Engineer: Which surface of the immunity protein Imm1 does this 74-residue minibinder cover?

The target is: MRYTLHWGRDNARRIATVAELDGLLSFLTTVRGRDGAPHGVDLLPAGATEGGLQLGLGHPQRAFAIWLDGAAGAGRGSYGIDDDLEAWPEPIGFDCGIEVVDFKPAWTRVTPEQAIRAATEYMVTGAKPTCLRFDANV

The starting binder is: MLSEEEILKILEEEKEALKKEYGDEDYEAEIVPVPAYDPATGREGTGYFLRHRTEDGIWEEVPNLNLKNLLRFR

The two are predicted to dock like this:
């Protein structure tokens, strides 16, 4: 299945293979967006406008991974959590396209490697990643 | 690490090749400089990518470029 990765105000790339995903996510981990903030990015099936997996990449120690329910109108995402990883001591700003959004300490309880692993699993399986616990009540 | 001039030359050559391949007067492409941060050294820099406008009106990054070569750190 093909996916599209979106970042910044209006950038996109269609992704067909894990190698393509890894290359682009590695690049996006290194580059910065609005106000010098690391990127929030969206990984969706090609043509989809809702659902998918959102990631925050670029902070050297912490990321976020948000699973969005494919059921539009539910209005909730769940955050990937490594229970062995404590809340980060301060908010982390990510450029989510329109603005930099400050992510609370409880929302960045995964490492960049964990977030990327979740994205890879999503692309391969088409389903909610099982490599992280997702918690809607953070 | 490539110089900015070398990076821009690579991207301009790719842009011109794509314009020639499409043969389209309306072909839109641009080189996008973005801030970058090297996590190994903490040094700031600039990354570059080429994007083009698809028939669907979406901006897409041009694939098959070696993105690692398109980063410069101060």
């Amino acid at each position: 299945m093909r996916y599209t990765l979106h970042w910044g105000r209006d950038n996109a790339r269609r992704i067909a293979t894990v190698a393509e995903l890894d290359g682009l996510l590695s690049f996006l981990t290194t580059v910065r967006g609005r106000d010098g903030a690391p990127h929030g990015v969206d990984l969706l099936p090609a043509g989809a406008t809702e659902g998918g997996l959102q990631l925050g990449l670029g902070h050297p120690q912490r990321a976020f991974a948000i699973w969005l329910d494919g059921a539009a109108g539910a209005g909730r995402g769940s955050y990937g959590i490594d229970d062995d990883l404590e809340a980060w001591p301060e908010p982390i700003g990510f450029d989510c396209g329109i603005e930099v959004v400050d992510f609370k300490p409880a929302w960045t309880r995964v490492t960049p490697e964990q977030a990327i692993r979740a994205a890879t699993e999503y692309m391969v399986t088409g389903a909610k990643p099982t490599c992280l616990r997702f918690d809607a009540n953070v | 690490m490539l110089s900015e001039e070398e990076i821009l030359k690579i991207l301009e050559e790719e842009k011109e090749a794509l314009k020639k391949e499409y043969g389209d007067e309306d072909y839109e492409a641009e080189i996008v400089p973005v801030p970058a941060y090297d996590p190994a050294t903490g040094r700031e820099g600039t990354g570059y990518f080429l994007r083009h406008r698809t028939e669907d009106g979406i901006w897409e990054e041009v694939p098959n470029l070696n993105l690692k070569n398109l980063l410069r750190f101060r």

Analyst: It covers a helix bearing the target's L24, F27 and T30, the following loop with V31 and R32, and a neighbouring stretch of strands and loop from W7 to R14. The structures, and every verdict on whether binding rises, falls or holds, are computed rather than measured.

Engineer: With the starting binder as the current lead, what is the expected outcome of the mutation E61F?

Analyst: Probably unchanged binding. On binder strand 3, phenylalanine gives up glutamate's salt bridge to target R13 but reaches target L24 and F27. Elsewhere, binder F49 loses touch with target W7 and N11, and binder R51 loses its salt bridge to target D10. Gains and losses may cancel, and E61 stays.

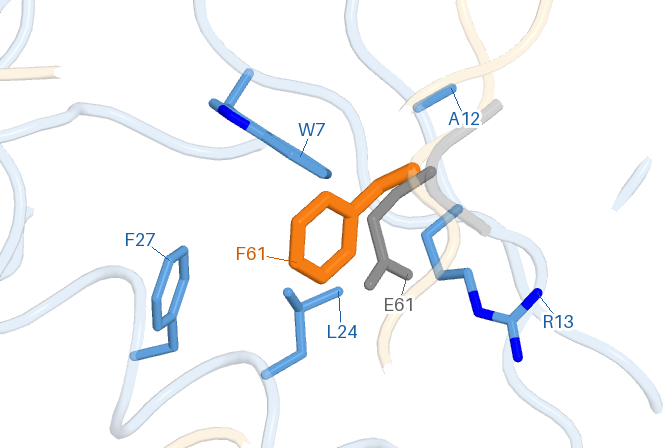
E61F is shown near target W7, R13, L24 and F27, with the old side chain gray, the new one orange and target residues blue. Only one of the repeated predictions is pictured each time, with dashes for its possible hydrogen bonds; the text counts only contacts that most of the models share.

Engineer: Where does V34Q+A36I land relative to the current lead?

Analyst: Below it, by prediction. On strand 1, binder V34 rests against target V31, and binder A36 against target T30 and V31. The candidate has no reliable placement, so added polarity, added bulk or both could be responsible.

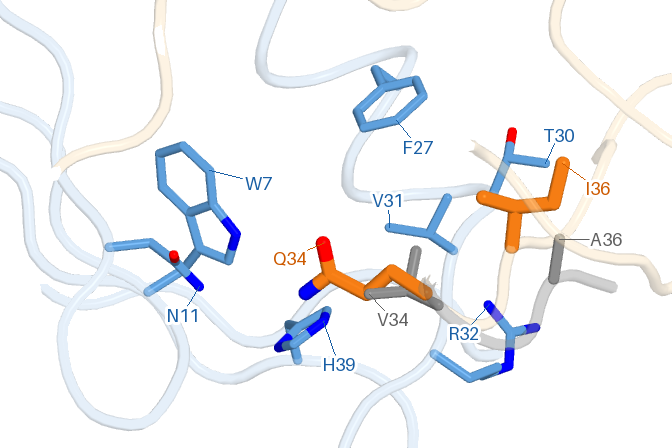
V34Q+A36I is overlaid on the earlier pose, near target T30, V31 and R32.

Engineer: Would A36Q bind more weakly or more strongly?

Analyst: More weakly, the prediction says. Its new contacts are uncertain, but a long polar side chain may not fit where alanine's methyl group meets target T30 and V31.

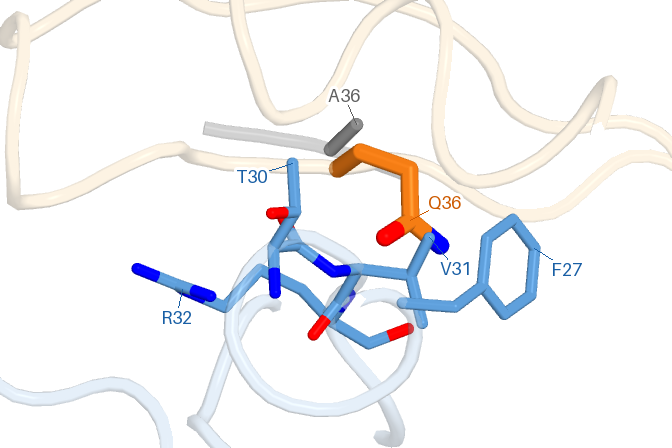
A36Q is overlaid on the earlier pose, beside target T30 and V31.

Engineer: With A36W+T54D, would the binder hold on more firmly?

Analyst: No, less firmly as modelled, with no dependable arrangement on the target. Tryptophan may crowd alanine's spot against target T30 and V31. Binder T54 lies in a loop without lasting target contact, though its mutation could also contribute.

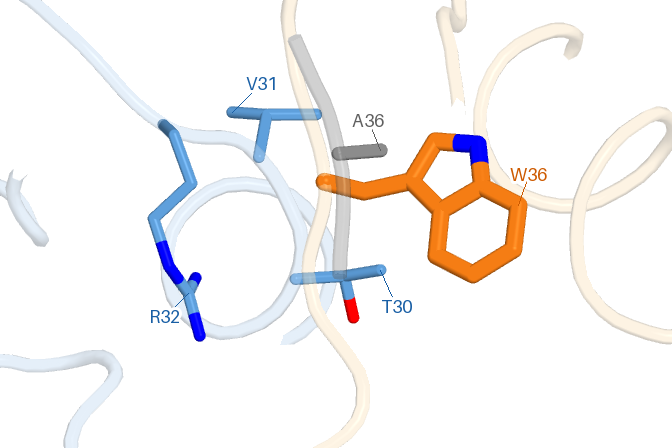
A36W is superimposed on the earlier pose, near target T30, V31 and R32.

Engineer: Is F49T worse at binding than the current lead?

Analyst: Yes, it is predicted to be worse. On binder strand 2, F49 lies against target W7, N11 and F27. The candidate cannot be placed with confidence, and threonine is probably too small and polar to replace a ring bridging aromatic neighbours.

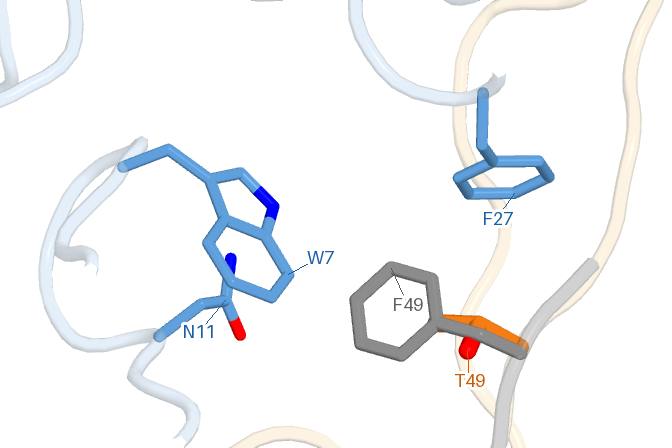
F49T is overlaid on the earlier pose, with target W7, N11 and F27.

Engineer: Is this a worse binder after P33S?

Analyst: No, it is predicted to bind far better, and it becomes the current lead. Neither residue at this strand 1 position keeps contact with the target, so contacts don't explain the gain. Replacing proline frees the backbone and restores an amide hydrogen, which might suit the strand.

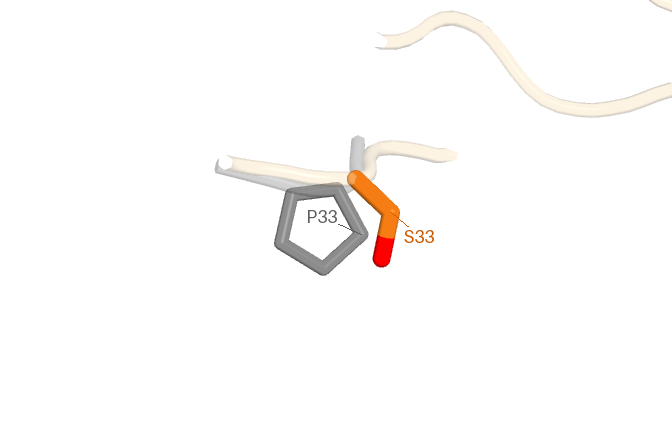
P33S is shown with no target residue close enough to draw.

Engineer: With S33 carried forward, what is expected of Y37Q+F49T?

Analyst: Probably greatly diminished binding. Binder Y37, on strand 1, leans on target R32 and forms a backbone hydrogen bond with target T30. Its ring and that of binder F49 both go, leaving the placement unclear. F49T is already unfavorable in the starting binder, but Y37Q's share is unknown.

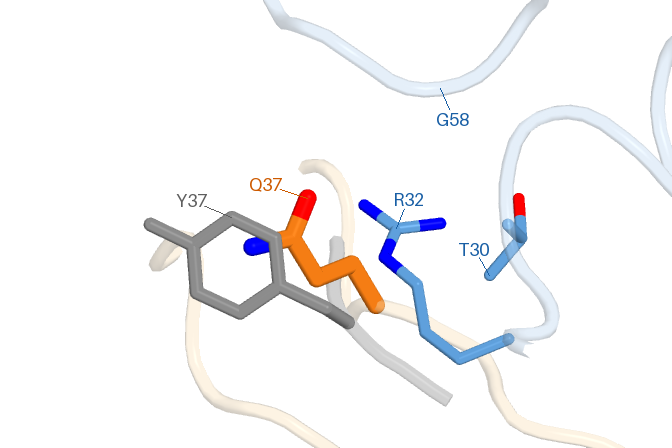
Y37Q is superimposed on the earlier pose, near target T30 and R32.

Engineer: Where does Y37D land against the current lead?

Analyst: Far below it in predicted binding. Aspartate could in principle pair with target R32, but no trustworthy arrangement emerges. In this sequence, losing tyrosine's contact with that arginine may cost more than the charge offers.

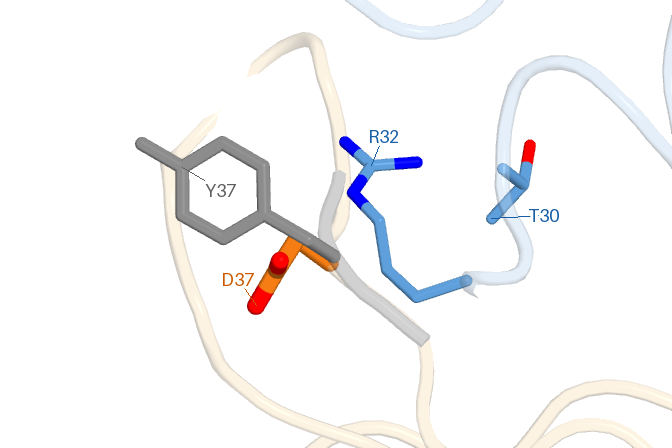
Y37D is shown with target T30 and R32.

Engineer: Would E61R bind more weakly or more strongly?

Analyst: Much more weakly, as computed. Arginine keeps the contacts with target W7 and R13 and the backbone bond to target A12, but the salt bridge disappears. A positive charge beside target R13 plausibly turns attraction into repulsion.

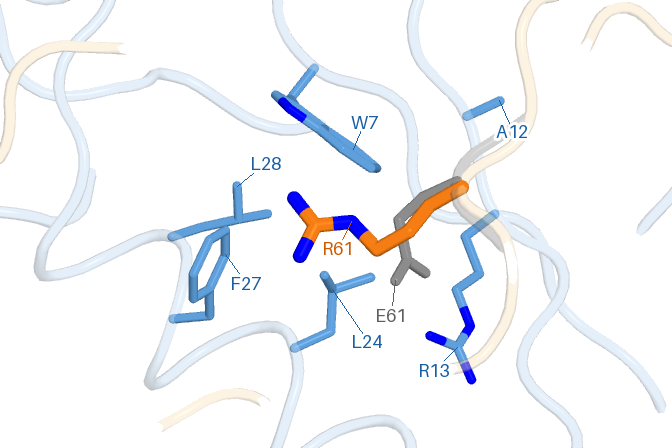
E61R is shown among target W7, A12, R13, L24 and F27.

Engineer: Would G47W give a firmer hold?

Analyst: No, a far looser one is expected. Binder G47, on strand 2, only grazes target V31. Where tryptophan would settle is uncertain, but its large ring may find no room in a space shaped around glycine.

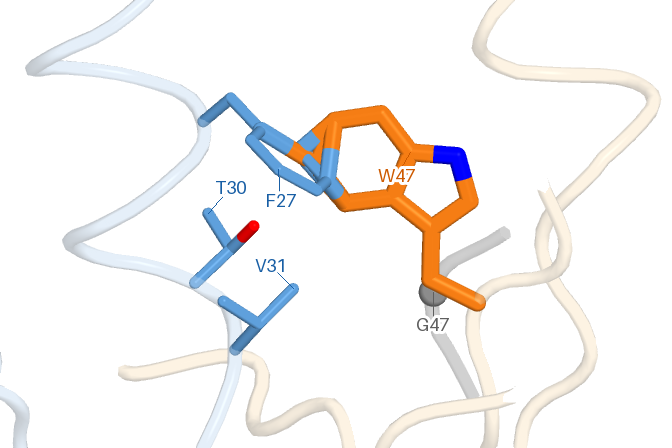
G47W is shown near target F27, T30 and V31.

Engineer: Is F49L+W59M worse than the current lead?

Analyst: Yes, far worse by prediction, with no credible fit. Binder W59, on strand 3, covers target D10 and bonds to the backbone of target A12, while binder F49 meets target W7, N11 and F27. Both replacements are hydrophobic, so ring size or shape may matter at either site or both.

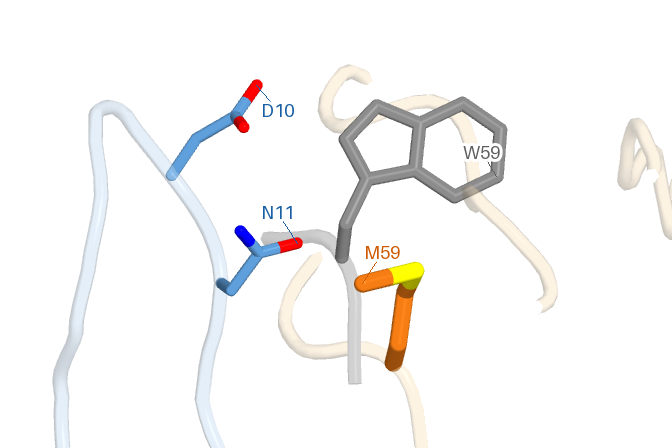
W59M is overlaid on the earlier pose, beside target D10 and N11.

Engineer: Is the binder worse after Y48W+L71F?

Analyst: Yes, its modelled binding is far worse. On strand 2, position 48 loses its faint touch on target F27. On strand 4, phenylalanine keeps leucine's contacts with target F27 and T30 and adds V31. However, binder A36 parts from target V31, and binder L67 from target L24, suggesting that extra bulk disturbs the surrounding fit.

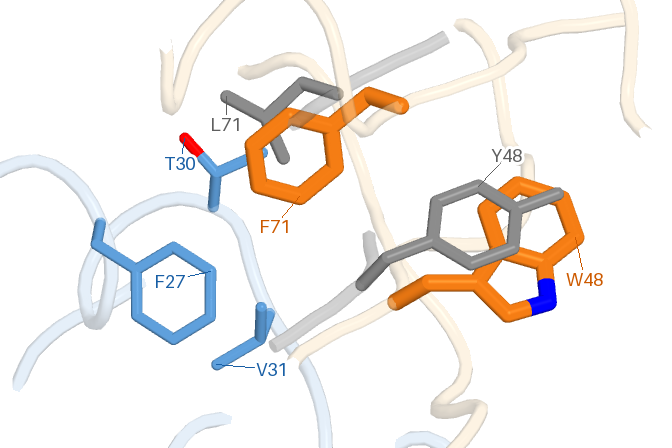
Y48W+L71F is shown with target F27, T30 and V31.

Engineer: What is the expected outcome of W59S?

Analyst: Probably sharply diminished binding, and the candidate's position is unresolved. Serine could still offer a backbone bond to target A12, so the loss may reflect the missing ring over target D10 or a less stable strand.

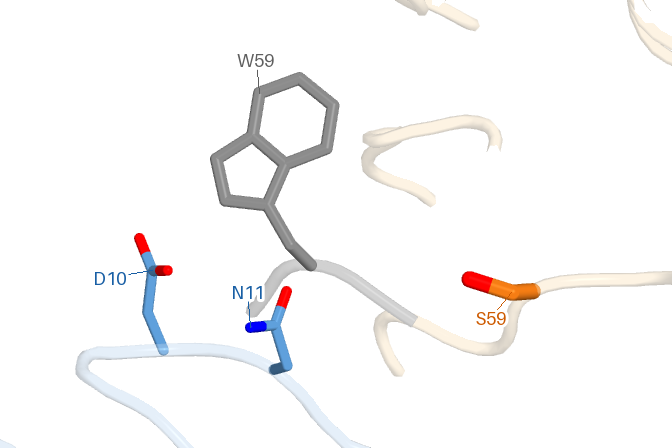
W59S is superimposed on the earlier pose, beside target D10 and N11.

Engineer: Where does E60W+E61M land?

Analyst: Above the current lead in predicted binding, so both mutations are kept. On strand 3, W60 trades glutamate's salt bridge with target R14 for a broad footprint over target T4, A12, R13 and R14. Binder M61 drops the salt bridge to target R13, keeps its other contacts and reaches target L24 and F27. Binder R51 also loses its pairing with target D10. Wider packing seems to outweigh the lost charge pairs, though neither mutation can be credited alone.

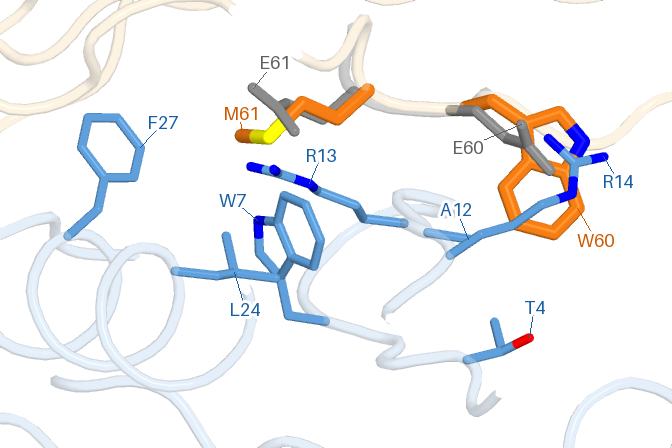
E60W+E61M is shown with target T4, W7, A12, R13, R14, L24 and F27.

Engineer: From that lead, would L67V bind more weakly or more strongly?

Analyst: Far more weakly, by prediction. Leucine extends from a binder loop to target L24 and F27. Valine still touches target F27 but meets G23 in place of L24, so it is probably too short to cover this hydrophobic patch.

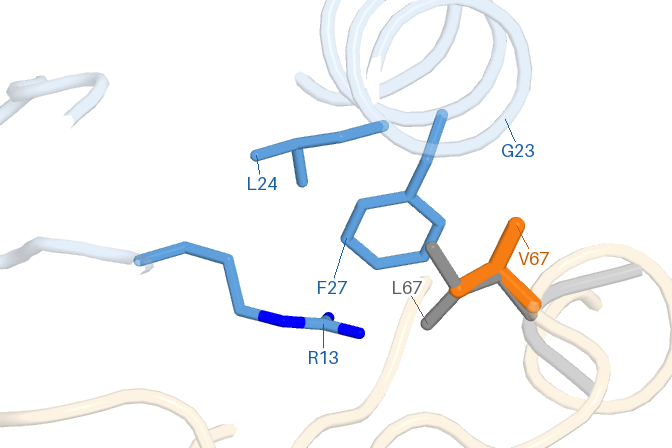
L67V is shown near target G23, L24 and F27.

Engineer: Would the binder hold more firmly with A36D+F73S?

Analyst: No, much less firmly as computed, and its placement is doubtful. Binder A36 and F73, the latter on strand 4, both touch target T30. Burying a charge near target V31 could be costly, as could removing the ring, and the effects can't be separated.

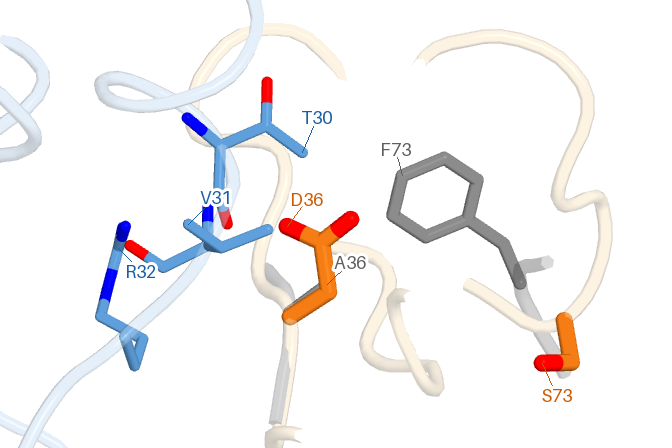
A36D+F73S is overlaid on the earlier pose, near target T30, V31 and R32.

Engineer: Is Y37D, made in the current lead, worse at binding?

Analyst: No, here it is predicted to be better, and it is carried forward. Aspartate preserves the backbone bond to target T30 and the contact with target R32, and adds a salt bridge to that arginine. The same mutation fares far worse without binder W60 and M61, so perhaps those residues secure the interface enough for this charge pair to help.

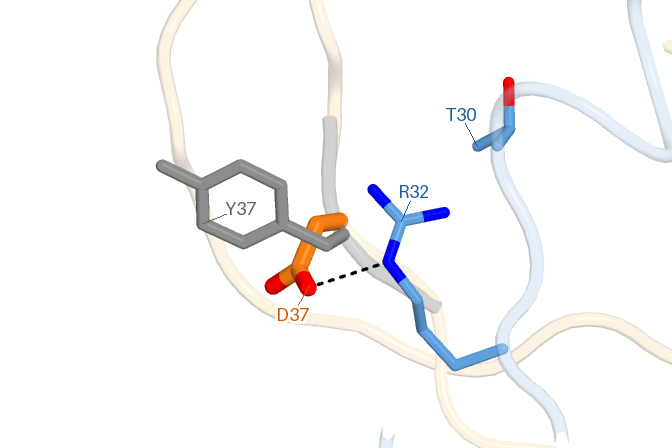
Y37D is shown beside target T30 and R32.

Engineer: Is the binder worse after Y48D?

Analyst: Yes, it is expected to bind far worse. Tyrosine and aspartate both merely brush target F27, so the contacts offer no explanation. The ring may support the binder's own fold, and aspartate generally suits strands poorly.

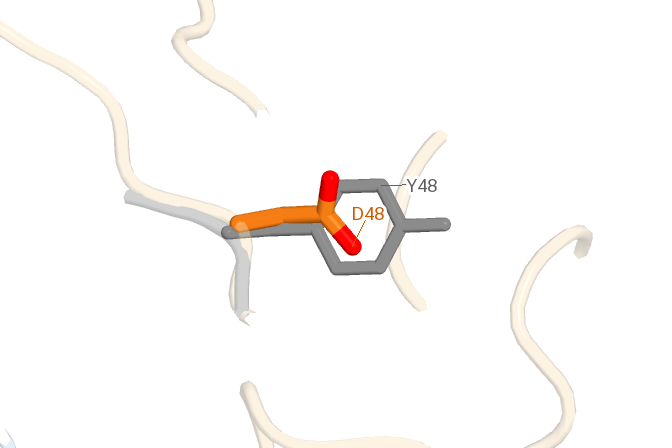
Y48D is shown with no target residue near enough to draw.

Engineer: What outcome is expected for V34F?

Analyst: Probably greatly diminished binding. Valine sits snugly against target V31, whereas phenylalanine only skims target V31 and R32. The larger ring apparently fits less well than a compact, branched side chain.

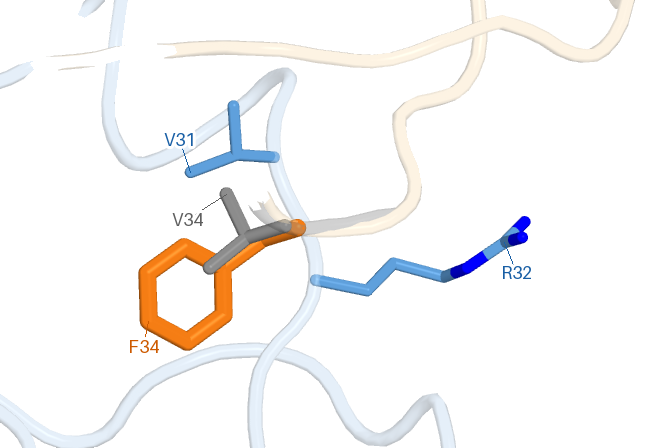
V34F is shown with target V31 and R32.

Engineer: Which design comes out best overall?

Analyst: The one carrying P33S+Y37D+E60W+E61M, which has a confidently modelled interface and far better predicted binding than the start.

Its sequence is: MLSEEEILKILEEEKEALKKEYGDEDYEAEIVSVPADDPATGREGTGYFLRHRTEDGIWWMVPNLNLKNLLRFR

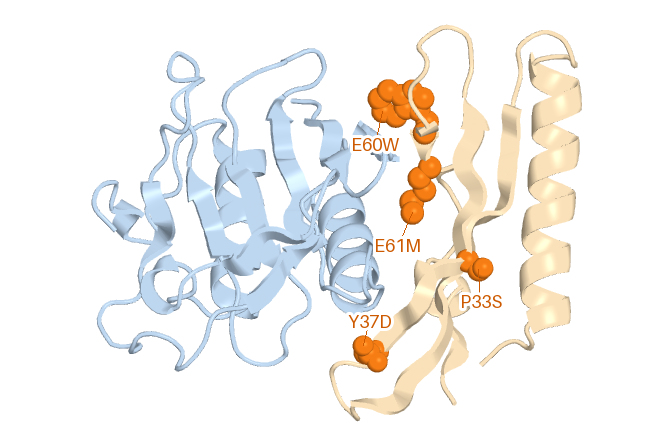
The whole final complex is shown with the target pale blue, the binder pale orange and side chains that differ from the start as orange spheres.

Engineer: So what does this target want from a binder?

Analyst: The predictions favor hydrophobic cover over target W7, L24, F27 and T30, supplied by the binder's aromatic F49, flexible M61 and full-length L67, together with L71 and F73. They also favor large rings at binder positions 59 and 60, lying along the target from D10 to R14.

Backbone hydrogen bonds fasten the edges: binder W59 and M61 to target A12, and binder P35 and D37 to target R32 and T30 respectively. Beside target V31, the binder does best with compact V34 and small A36. Serine is preferred to proline at binder position 33, while aspartate at 37 is favored only in the design that has W60 and M61.

The predictions argue against bulk at binder positions 34, 36 and 47, positive charge at 61, a shorter side chain at 67, and small polar replacements for the rings at 48, 49 and 59. They also suggest that a residue with little target contact can matter greatly, and that a mutation's value can depend on the rest of the binder.